# Designing an antibody Fv against an acylphosphatase

This site on a PVC-group acylphosphatase poses a mixed chemical problem. A binder must meet charged side chains, exposed backbone and patches of hydrophobic surface, all close together across helix, strand and loop. Every structure and binding outcome here is computed, not measured.

Target: MEQREIFFSGMVQGVGFRYTTQRIAARYQVTGYVENLPDGRVHLVVEGDPQEIDRFVSEIYQHLGGFIRSADVNRGPATQKFQRFSIRYGGT

Starting design: VH: EVQLLESGGGLVQPGGSLRLSCAASGFTFSDDYMSWVRQAPGKGLEWVSSITNDGDNTYYADSVKGRFTISRDNSKNTLYLQMNSLRAEDTAVYYCAREGLSGDLNFIAGDVWGQGTTVTVSS VL: QAVLTQPASLSASPGASASLTCTLRSGISLGIDFIYWYQQKPGSPPQYLLRYLSDSVKQQGSGVPSRFSGSKDASANAGILLISGLQSEDEADYYCMIFGINRGVFGGGTKLTVL

Predicted starting complex, target first:
Amino acid sequence: MEQREIFFSGMVQGVGFRYTTQRIAARYQVTGYVENLPDGRVHLVVEGDPQEIDRFVSEIYQHLGGFIRSADVNRGPATQKFQRFSIRYGGT
Amino acid sequence: EVQLLESGGGLVQPGGSLRLSCAASGFTFSDDYMSWVRQAPGKGLEWVSSITNDGDNTYYADSVKGRFTISRDNSKNTLYLQMNSLRAEDTAVYYCAREGLSGDLNFIAGDVWGQGTTVTVSS
Amino acid sequence: QAVLTQPASLSASPGASASLTCTLRSGISLGIDFIYWYQQKPGSPPQYLLRYLSDSVKQQGSGVPSRFSGSKDASANAGILLISGLQSEDEADYYCMIFGINRGVFGGGTKLTVL
Repeated sequence: MEQREIFFSGMVQGVGFRYTTQRIAARYQVTGYVENLPDGRVHLVVEGDPQEIDRFVSEIYQHLGGFIRSADVNRGPATQKFQRFSIRYGGT
Repeated sequence: EVQLLESGGGLVQPGGSLRLSCAASGFTFSDDYMSWVRQAPGKGLEWVSSITNDGDNTYYADSVKGRFTISRDNSKNTLYLQMNSLRAEDTAVYYCAREGLSGDLNFIAGDVWGQGTTVTVSS
Repeated sequence: QAVLTQPASLSASPGASASLTCTLRSGISLGIDFIYWYQQKPGSPPQYLLRYLSDSVKQQGSGVPSRFSGSKDASANAGILLISGLQSEDEADYYCMIFGINRGVFGGGTKLTVL
């Protein structure tokens, strides 16, 4: 079980990025959240089997890759504190 | 006929200031991110700064952070670079470039460039 | 350690293919990084060629011939610009670029000579 943290940059806010990511996540065995950041990035935290996360992220790029300028990735062990995949609103 | 036209380059002493402008035409300027990229004589490309379409977020190379300020005026279709505390290593041709969505809604960085404006920092 | 390393020069014959490499520094993953490629001829500004993430996620610049293509070599931790059917007009400097933490980073460039 892995946690993957991804910061998407580009024209990623205001294009349905978070909604589309949540809809995709429903088809995979993943938990976590997606949120907009004040600096214009989209922040994704996802937990699951590494191969399942790979398939999930690949589908994000199939639908949303055109909006993405770049992404930064951090990897670590899963915290297992999420029970579903959700959109987070607000926060610093 | 998408065009970008830089101006404001020149000769300046170390520690001096210059303000570069980039006039945009032929596209909806306020839809696109913009960037400055420089090239020292005989050297490669160096990214300097980028700004979001609404101007709310700005990004800088470490070499210029704290000395240069990128800005835009969407009502005038103009991008700016305020350069302060200039050093000899800032000598370069400065290009403005568009970071925009294509007609297919695909992000493209540097699909349109200006001709460049030359900055020379010398005593 | 430079983030992106490109060989300084490369020569190839007309009609042949050239593979221009852009090697990422150890600790930077090819995974979800778009690699951007630019061509620059003497006395001119750079021109966008393409960006590449994977075979299914890539964008060619408008008017850029299909003989220009991108790929990645995972074993070498490198992006590759392939130019097939080389023409004399392809003689130029070629730069790769990535964005990391919203900051652009160019490679040092490769001068391609077509002989």

Numbering is sequential along each chain, with no antibody scheme applied. Each round modifies the current lead, initially the starting design, and is compared with it. Changes carry forward only when a variant becomes the lead.

## Round 1: heavy-chain glutamate 99 to aspartate

Glu99, in CDR-H3, forms a salt bridge with target Arg69. With aspartate, the design scores far below the current lead and has no reliable pose. The charge is the same, so the likely problem is reach: aspartate is one methylene shorter.

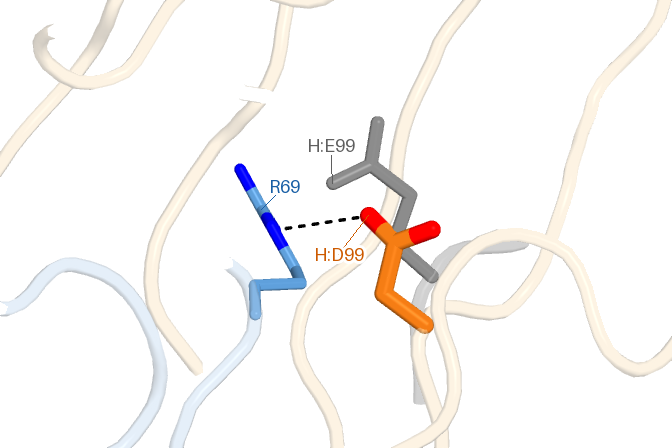
Heavy-chain glutamate 99 to aspartate beside target Arg69, with the old side chain gray, the new one orange and the target blue. Here and below, any dashes link polar atoms that lie close in one sampled model; the text counts only contacts that most of the models share.

## Round 2: heavy-chain glycine 100 to tyrosine; light-chain arginine 51 to tyrosine and asparagine 102 to aspartate

Heavy-chain Gly100 grazes target Met11. Light-chain Arg51, a framework residue, hydrogen-bonds to the backbone of target Gly65 and Ile68, while light-chain Asn102 bonds to target Ser9 and the Arg69 backbone.

The variant is expected to be a far weaker binder and cannot be placed with confidence. Losing arginine's hydrogen-bond donors may matter, but the three effects cannot be separated.

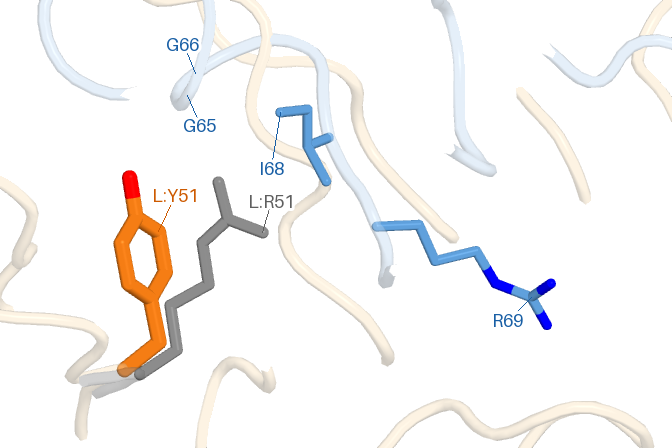
Light-chain arginine 51 to tyrosine, overlaid on the earlier pose near target Gly65 and Ile68.

## Round 3: light-chain tyrosine 36 to glutamine, arginine 51 to tyrosine and phenylalanine 99 to leucine

Tyr36 hydrogen-bonds to the backbone of target Arg69, Phe99 lies against that residue, and Arg51 holds the neighboring backbone. This combination scores far below the lead, with no dependable pose. Disturbing three contacts along one short target segment is plausibly too much.

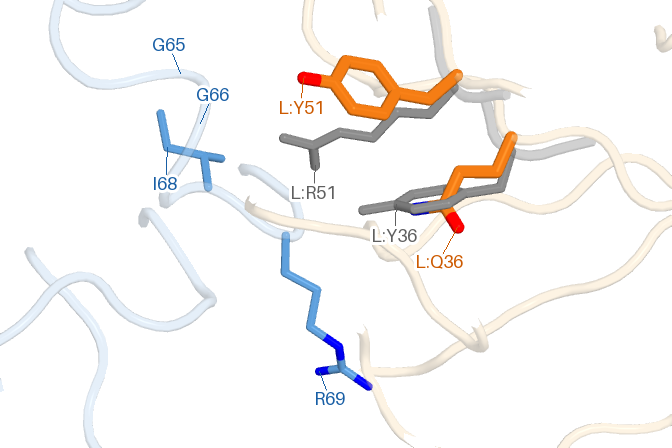
Light-chain arginine 51 to tyrosine and tyrosine 36 to glutamine, overlaid on the earlier pose near target Gly65, Ile68 and Arg69.

## Round 4: light-chain tyrosine 36 to asparagine, leucine 53 to tyrosine and phenylalanine 99 to arginine

Tyr36 and Phe99 both engage target Arg69, and Leu53 in CDR-L2 rests on target Tyr61. A much weaker binder is expected, and its placement is uncertain. Repulsion between the new arginine and target Arg69 is one possible cause.

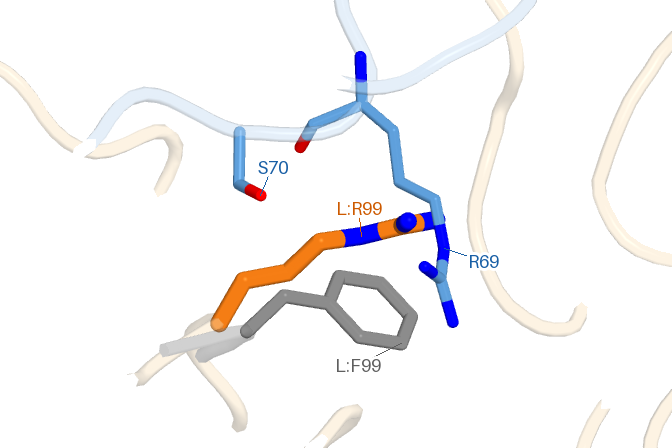
Light-chain phenylalanine 99 to arginine, overlaid on the earlier pose near target Arg69 and Ser70.

## Round 5: light-chain phenylalanine 99 to glutamine

Here only the CDR-L3 ring against target Arg69 changes. The design scores far below the lead and lacks a convincing pose. An aromatic face can shelter an arginine side chain, which flexible, polar glutamine probably does poorly.

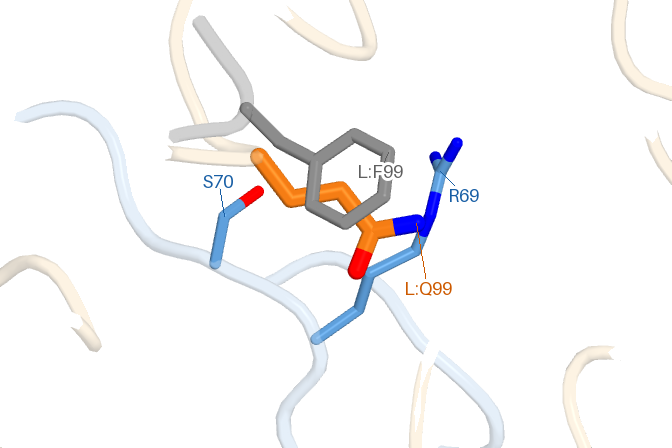
Light-chain phenylalanine 99 to glutamine, beside target Arg69 and Ser70.

## Round 6: heavy-chain aspartate 31 to alanine

Asp31, in CDR-H1, only brushes target Met11. Alanine scores about level with the lead, which stays. Its contact is equally faint, suggesting that the carboxylate contributes little.

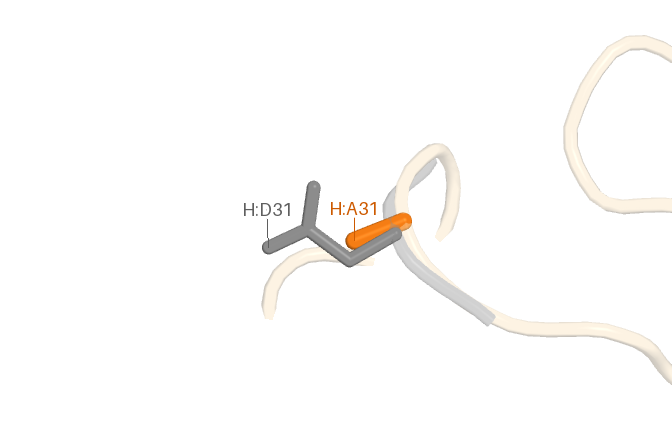
Heavy-chain aspartate 31 to alanine, with no target residue close enough to draw.

## Round 7: heavy-chain serine 50 to glutamate

Ser50, in CDR-H2, hydrogen-bonds to target Arg69. The glutamate variant is expected to be a far weaker binder, and no trustworthy pose emerges. Despite its complementary charge, a larger acid may crowd the site or repel heavy-chain Glu99.

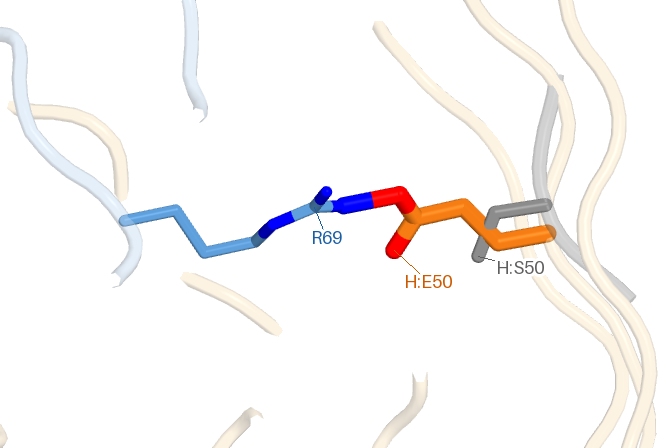
Heavy-chain serine 50 to glutamate, beside target Arg69.

## Round 8: heavy-chain phenylalanine 107 to tryptophan; light-chain aspartate 33 to lysine

Phe107, in CDR-H3, rests against target Arg69 and shares a backbone hydrogen bond with target Gly66. Asp33, in CDR-L1, scarcely reaches target Ala71. The pair scores far above the current lead and replaces it.

Trp107 keeps both contacts and extends over target Gly10 and Met11, while Lys33 forms a salt bridge with target Asp72. Heavy-chain Tyr33 gives up its packing against Gly10 and Met11, and heavy-chain Tyr59 loses its bond to the target Asp39 backbone. The broader ring and the charge reversal could both help, but neither is tested alone.

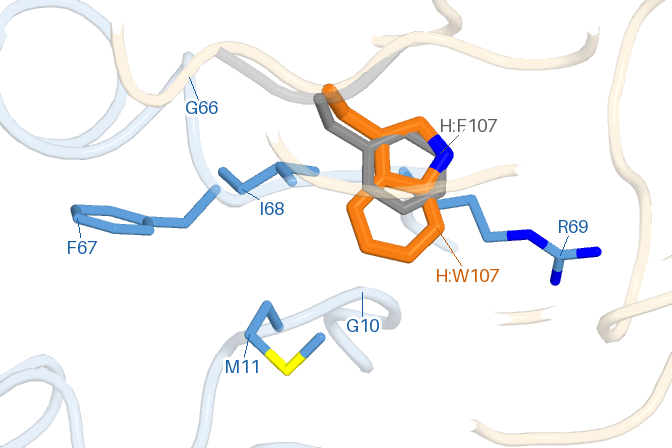
Heavy-chain phenylalanine 107 to tryptophan, among target Gly10, Met11, Gly66 and Arg69.

## Round 9: light-chain phenylalanine 99 to glutamine

In the new lead, Phe99 contacts target Ser70 as well as Arg69. Glutamine again scores far below, leaving the pose unresolved. The improved surroundings apparently cannot compensate for losing this ring.

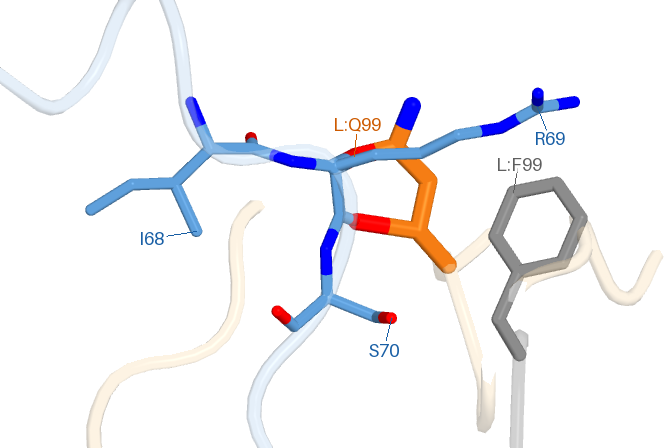
Light-chain phenylalanine 99 to glutamine, near target Ile68, Arg69 and Ser70.

## Round 10: light-chain phenylalanine 34 to methionine

Phe34, in CDR-L1, sits against target Tyr61 and Ile68. With methionine, the design is expected to be a much weaker binder.

Met34 makes no consistent contact. Light-chain Ile32 also loses its contact with target Ile6 and its hydrogen bond to Tyr61, and light-chain Tyr36 releases the target Arg69 backbone. The rigid ring probably helps position its neighbors.

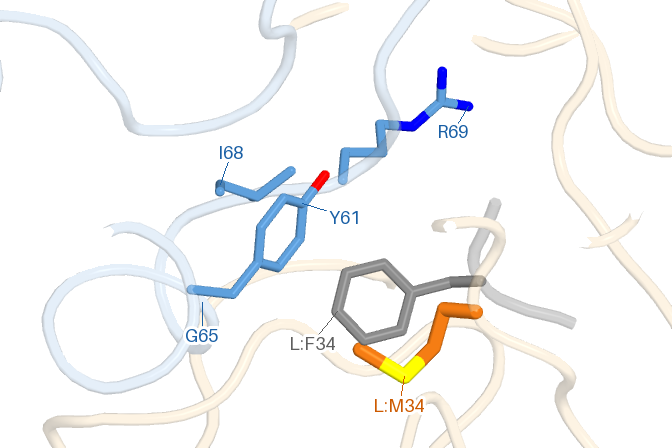
Light-chain phenylalanine 34 to methionine, near target Tyr61 and Ile68.

## Round 11: heavy-chain tyrosine 33 to asparagine; light-chain lysine 33 to isoleucine and phenylalanine 99 to methionine

Heavy-chain Tyr33 bonds to the target Gly10 backbone and, like light-chain Phe99, flanks target Arg69. Light-chain Lys33 pairs with target Asp72. The result scores far below the lead, without a credible pose. Two rings and a positive charge disappear together, so blame cannot be assigned to one.

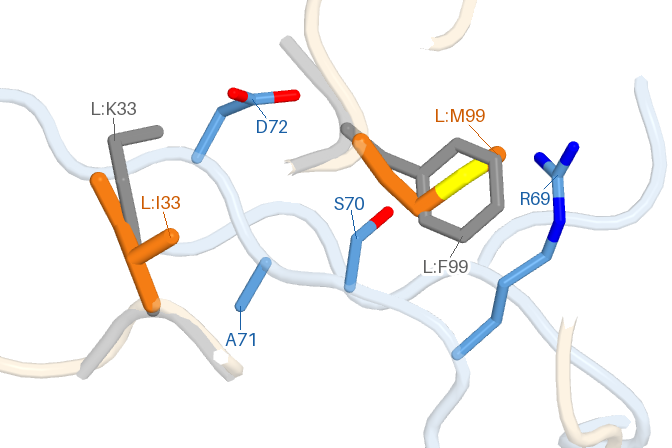
Light-chain phenylalanine 99 to methionine and lysine 33 to isoleucine, overlaid on the earlier pose along target Arg69 to Asp72.

## Round 12: heavy-chain glutamate 99 to tyrosine; light-chain isoleucine 101 to tyrosine and asparagine 102 to tyrosine

Glu99 pairs with target Arg69. In CDR-L3, the Ile101 backbone bonds to target Asp72, and Asn102 to target Ser9. A far weaker binder is expected, with no secure placement. Removing the glutamate echoes round 1, though three bulky rings may also clash.

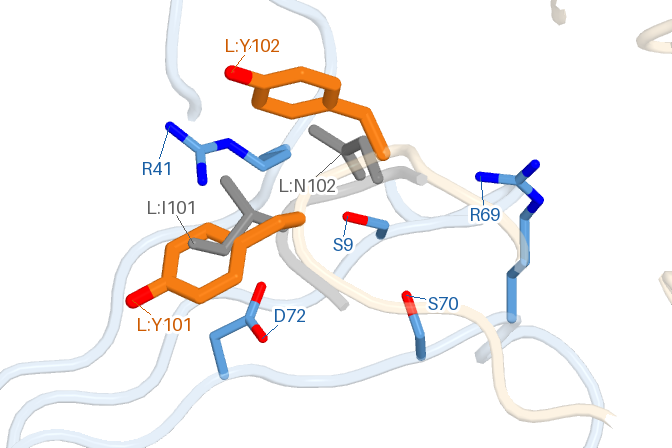
Light-chain isoleucine 101 and asparagine 102 to tyrosine, overlaid on the earlier pose near target Ser9, Arg69 and Asp72.

## Round 13: light-chain isoleucine 101 to serine

Ile101 engages target Asp72 through its backbone. Serine scores above the current lead and is carried forward.

That bond persists, heavy-chain Tyr33 and Asn53 gain contact with target Met11, and light-chain Asn102 regains a backbone hydrogen bond with target Arg69. A small polar side chain may suit the acidic neighbor and let the interface settle.

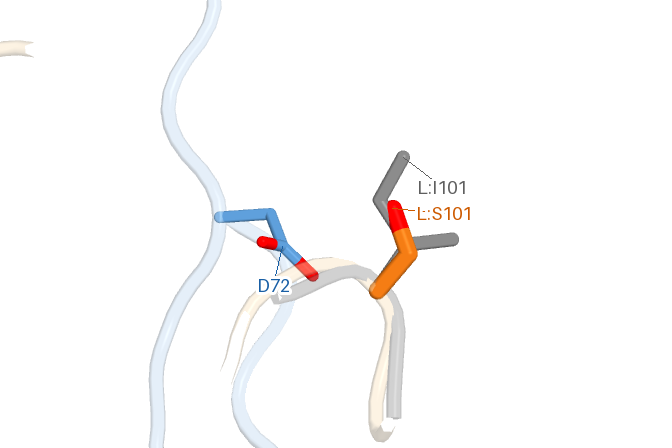
Light-chain isoleucine 101 to serine, beside target Asp72.

## Round 14: heavy-chain asparagine 57 to lysine, leucine 105 to valine and tryptophan 107 to histidine

Asn57 touches target Asp39 and bonds to its backbone. Leu105 skims target Gly66 and Phe67, while Trp107 covers target Gly10, Met11 and Arg69 and bonds to Gly66. The variant scores below the lead.

Lys57 keeps only the hydrogen bond, Val105 remains marginal, and His107 finds no stable contact. Other contacts lapse too, including light-chain Tyr36 with target Arg69. The smaller ring at 107 is a likely but unisolated cause.

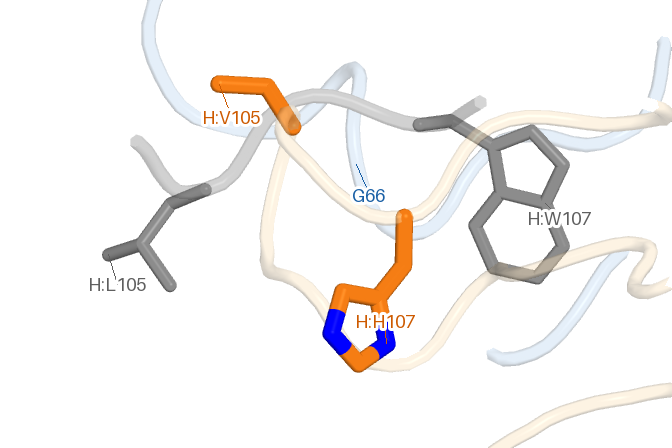
Heavy-chain tryptophan 107 to histidine and leucine 105 to valine near target Gly66, with the old binder overlaid on the new pose.

## Round 15: heavy-chain asparagine 57 to tyrosine, asparagine 106 to glycine and tryptophan 107 to tyrosine

Asn57 holds target Asp39, Asn106 leans on target Gly66, and Trp107 spans target Gly10, Met11 and Arg69. This design is expected to be a weaker binder.

Tyr107 keeps tryptophan's contacts and adds target Ile68. Tyr57 trades its hydrogen bond for packing along target Pro38 to Gly40, and Gly106 hardly reaches the target. The light chain gains two hydrogen bonds, but heavy-chain Tyr33 and Ser50 lose target Arg69, which may outweigh the gains.

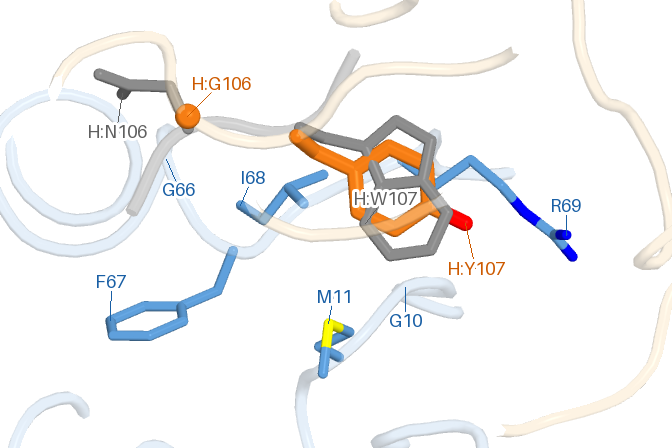
Heavy-chain tryptophan 107 to tyrosine and asparagine 106 to glycine, near target Met11, Gly66, Ile68 and Arg69.

## Round 16: heavy-chain leucine 101 to tyrosine and leucine 105 to glutamine

In CDR-H3, Leu101 nestles against target Met11 and Phe67, while Leu105 brushes target Gly66 and Phe67. The pair scores below the lead.

Tyr101 adds contact with Gly66, and Gln105 stays peripheral. However, heavy-chain Tyr33 and Asn53 lose Met11, and heavy-chain Asn106 loses Gly66. The larger ring may displace its neighbors, though glutamine could contribute.

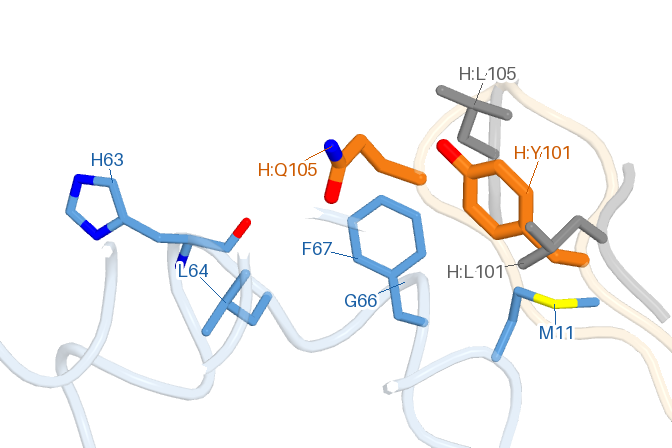
Heavy-chain leucine 101 to tyrosine and leucine 105 to glutamine, near target Met11, Gly66 and Phe67.

## Round 17: heavy-chain leucine 105 to glycine; light-chain leucine 53 to phenylalanine and glycine 100 to glutamine

Heavy-chain Leu105 skims target Gly66 and Phe67. Light-chain Leu53 rests on target Tyr61, and Gly100 grazes target Asp72. Expected to be a stronger binder, this variant becomes the current lead.

The new residues keep the same partners, so their own contacts do not explain the gain. Elsewhere, heavy-chain Trp107 reaches target Ile68, light-chain Phe34 reaches target Gly65, and light-chain Lys33 bonds to the target Ala71 backbone. Some contact with target Asp39 and Arg69 is lost. A subtle overall refit is plausible.

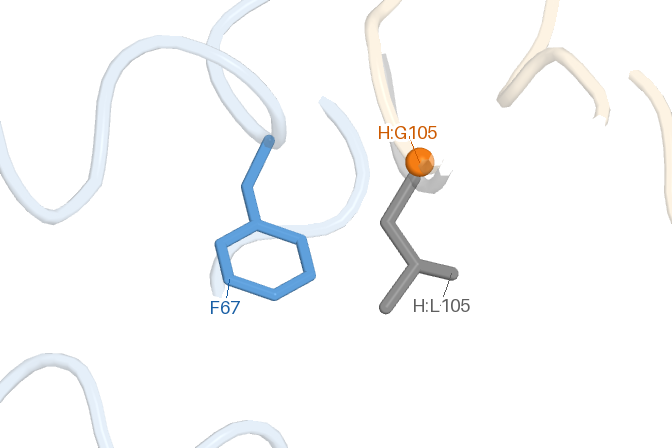
Heavy-chain leucine 105 to glycine, beside target Phe67.

## Round 18: heavy-chain tyrosine 33 to tryptophan; light-chain glutamine 100 to histidine

Tyr33 bonds to the target Gly10 backbone and contacts Met11 and Arg69, while Gln100 just reaches target Asp72. The variant scores about the same as the lead and is not kept.

His100 gains a hydrogen bond to Asp72. Trp33 lies against Gly10 and Arg69 without tyrosine's bond, and both it and heavy-chain Asn53 lose Met11. Gains and losses may cancel.

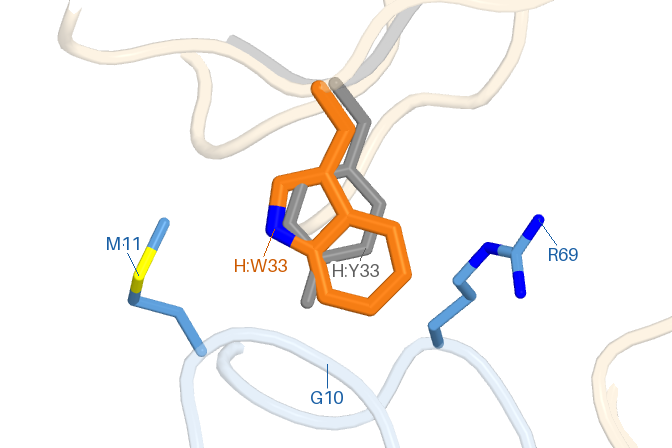
Heavy-chain tyrosine 33 to tryptophan, near target Gly10, Met11 and Arg69.

## The resulting design

The round 17 variant ranks highest and is expected to be a far stronger binder than the start. It carries heavy-chain Gly105 and Trp107 with light-chain Lys33, Phe53, Gln100 and Ser101.

Final design: VH: EVQLLESGGGLVQPGGSLRLSCAASGFTFSDDYMSWVRQAPGKGLEWVSSITNDGDNTYYADSVKGRFTISRDNSKNTLYLQMNSLRAEDTAVYYCAREGLSGDGNWIAGDVWGQGTTVTVSS VL: QAVLTQPASLSASPGASASLTCTLRSGISLGIKFIYWYQQKPGSPPQYLLRYFSDSVKQQGSGVPSRFSGSKDASANAGILLISGLQSEDEADYYCMIFQSNRGVFGGGTKLTVL

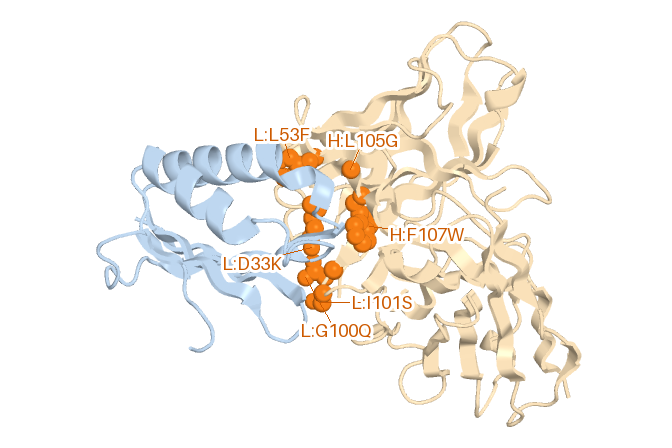
The final complex, with the target pale blue, the binder pale orange and side chains that differ from the start as orange spheres.

## What this target wants

The predictions favor enclosing target Arg69 with both chains: a full-length glutamate at heavy-chain 99, a small hydroxyl at heavy-chain 50 and an aromatic ring at light-chain 99. Single changes support each, as they do a ring at light-chain 34 against target Tyr61 and Ile68, and serine over isoleucine at light-chain 101.

Combined changes point, less firmly, to tryptophan at heavy-chain 107, leucine at heavy-chain 101 and a positive charge at light-chain 33 facing target Asp72. They also favor keeping light-chain Tyr36 and Arg51 as partners for the target backbone.

The predictions disfavor shortening the acid that meets Arg69, adding another at heavy-chain 50, or replacing the central rings with flexible side chains. Extra bulk deserves caution, because a new contact can come at the expense of its neighbors.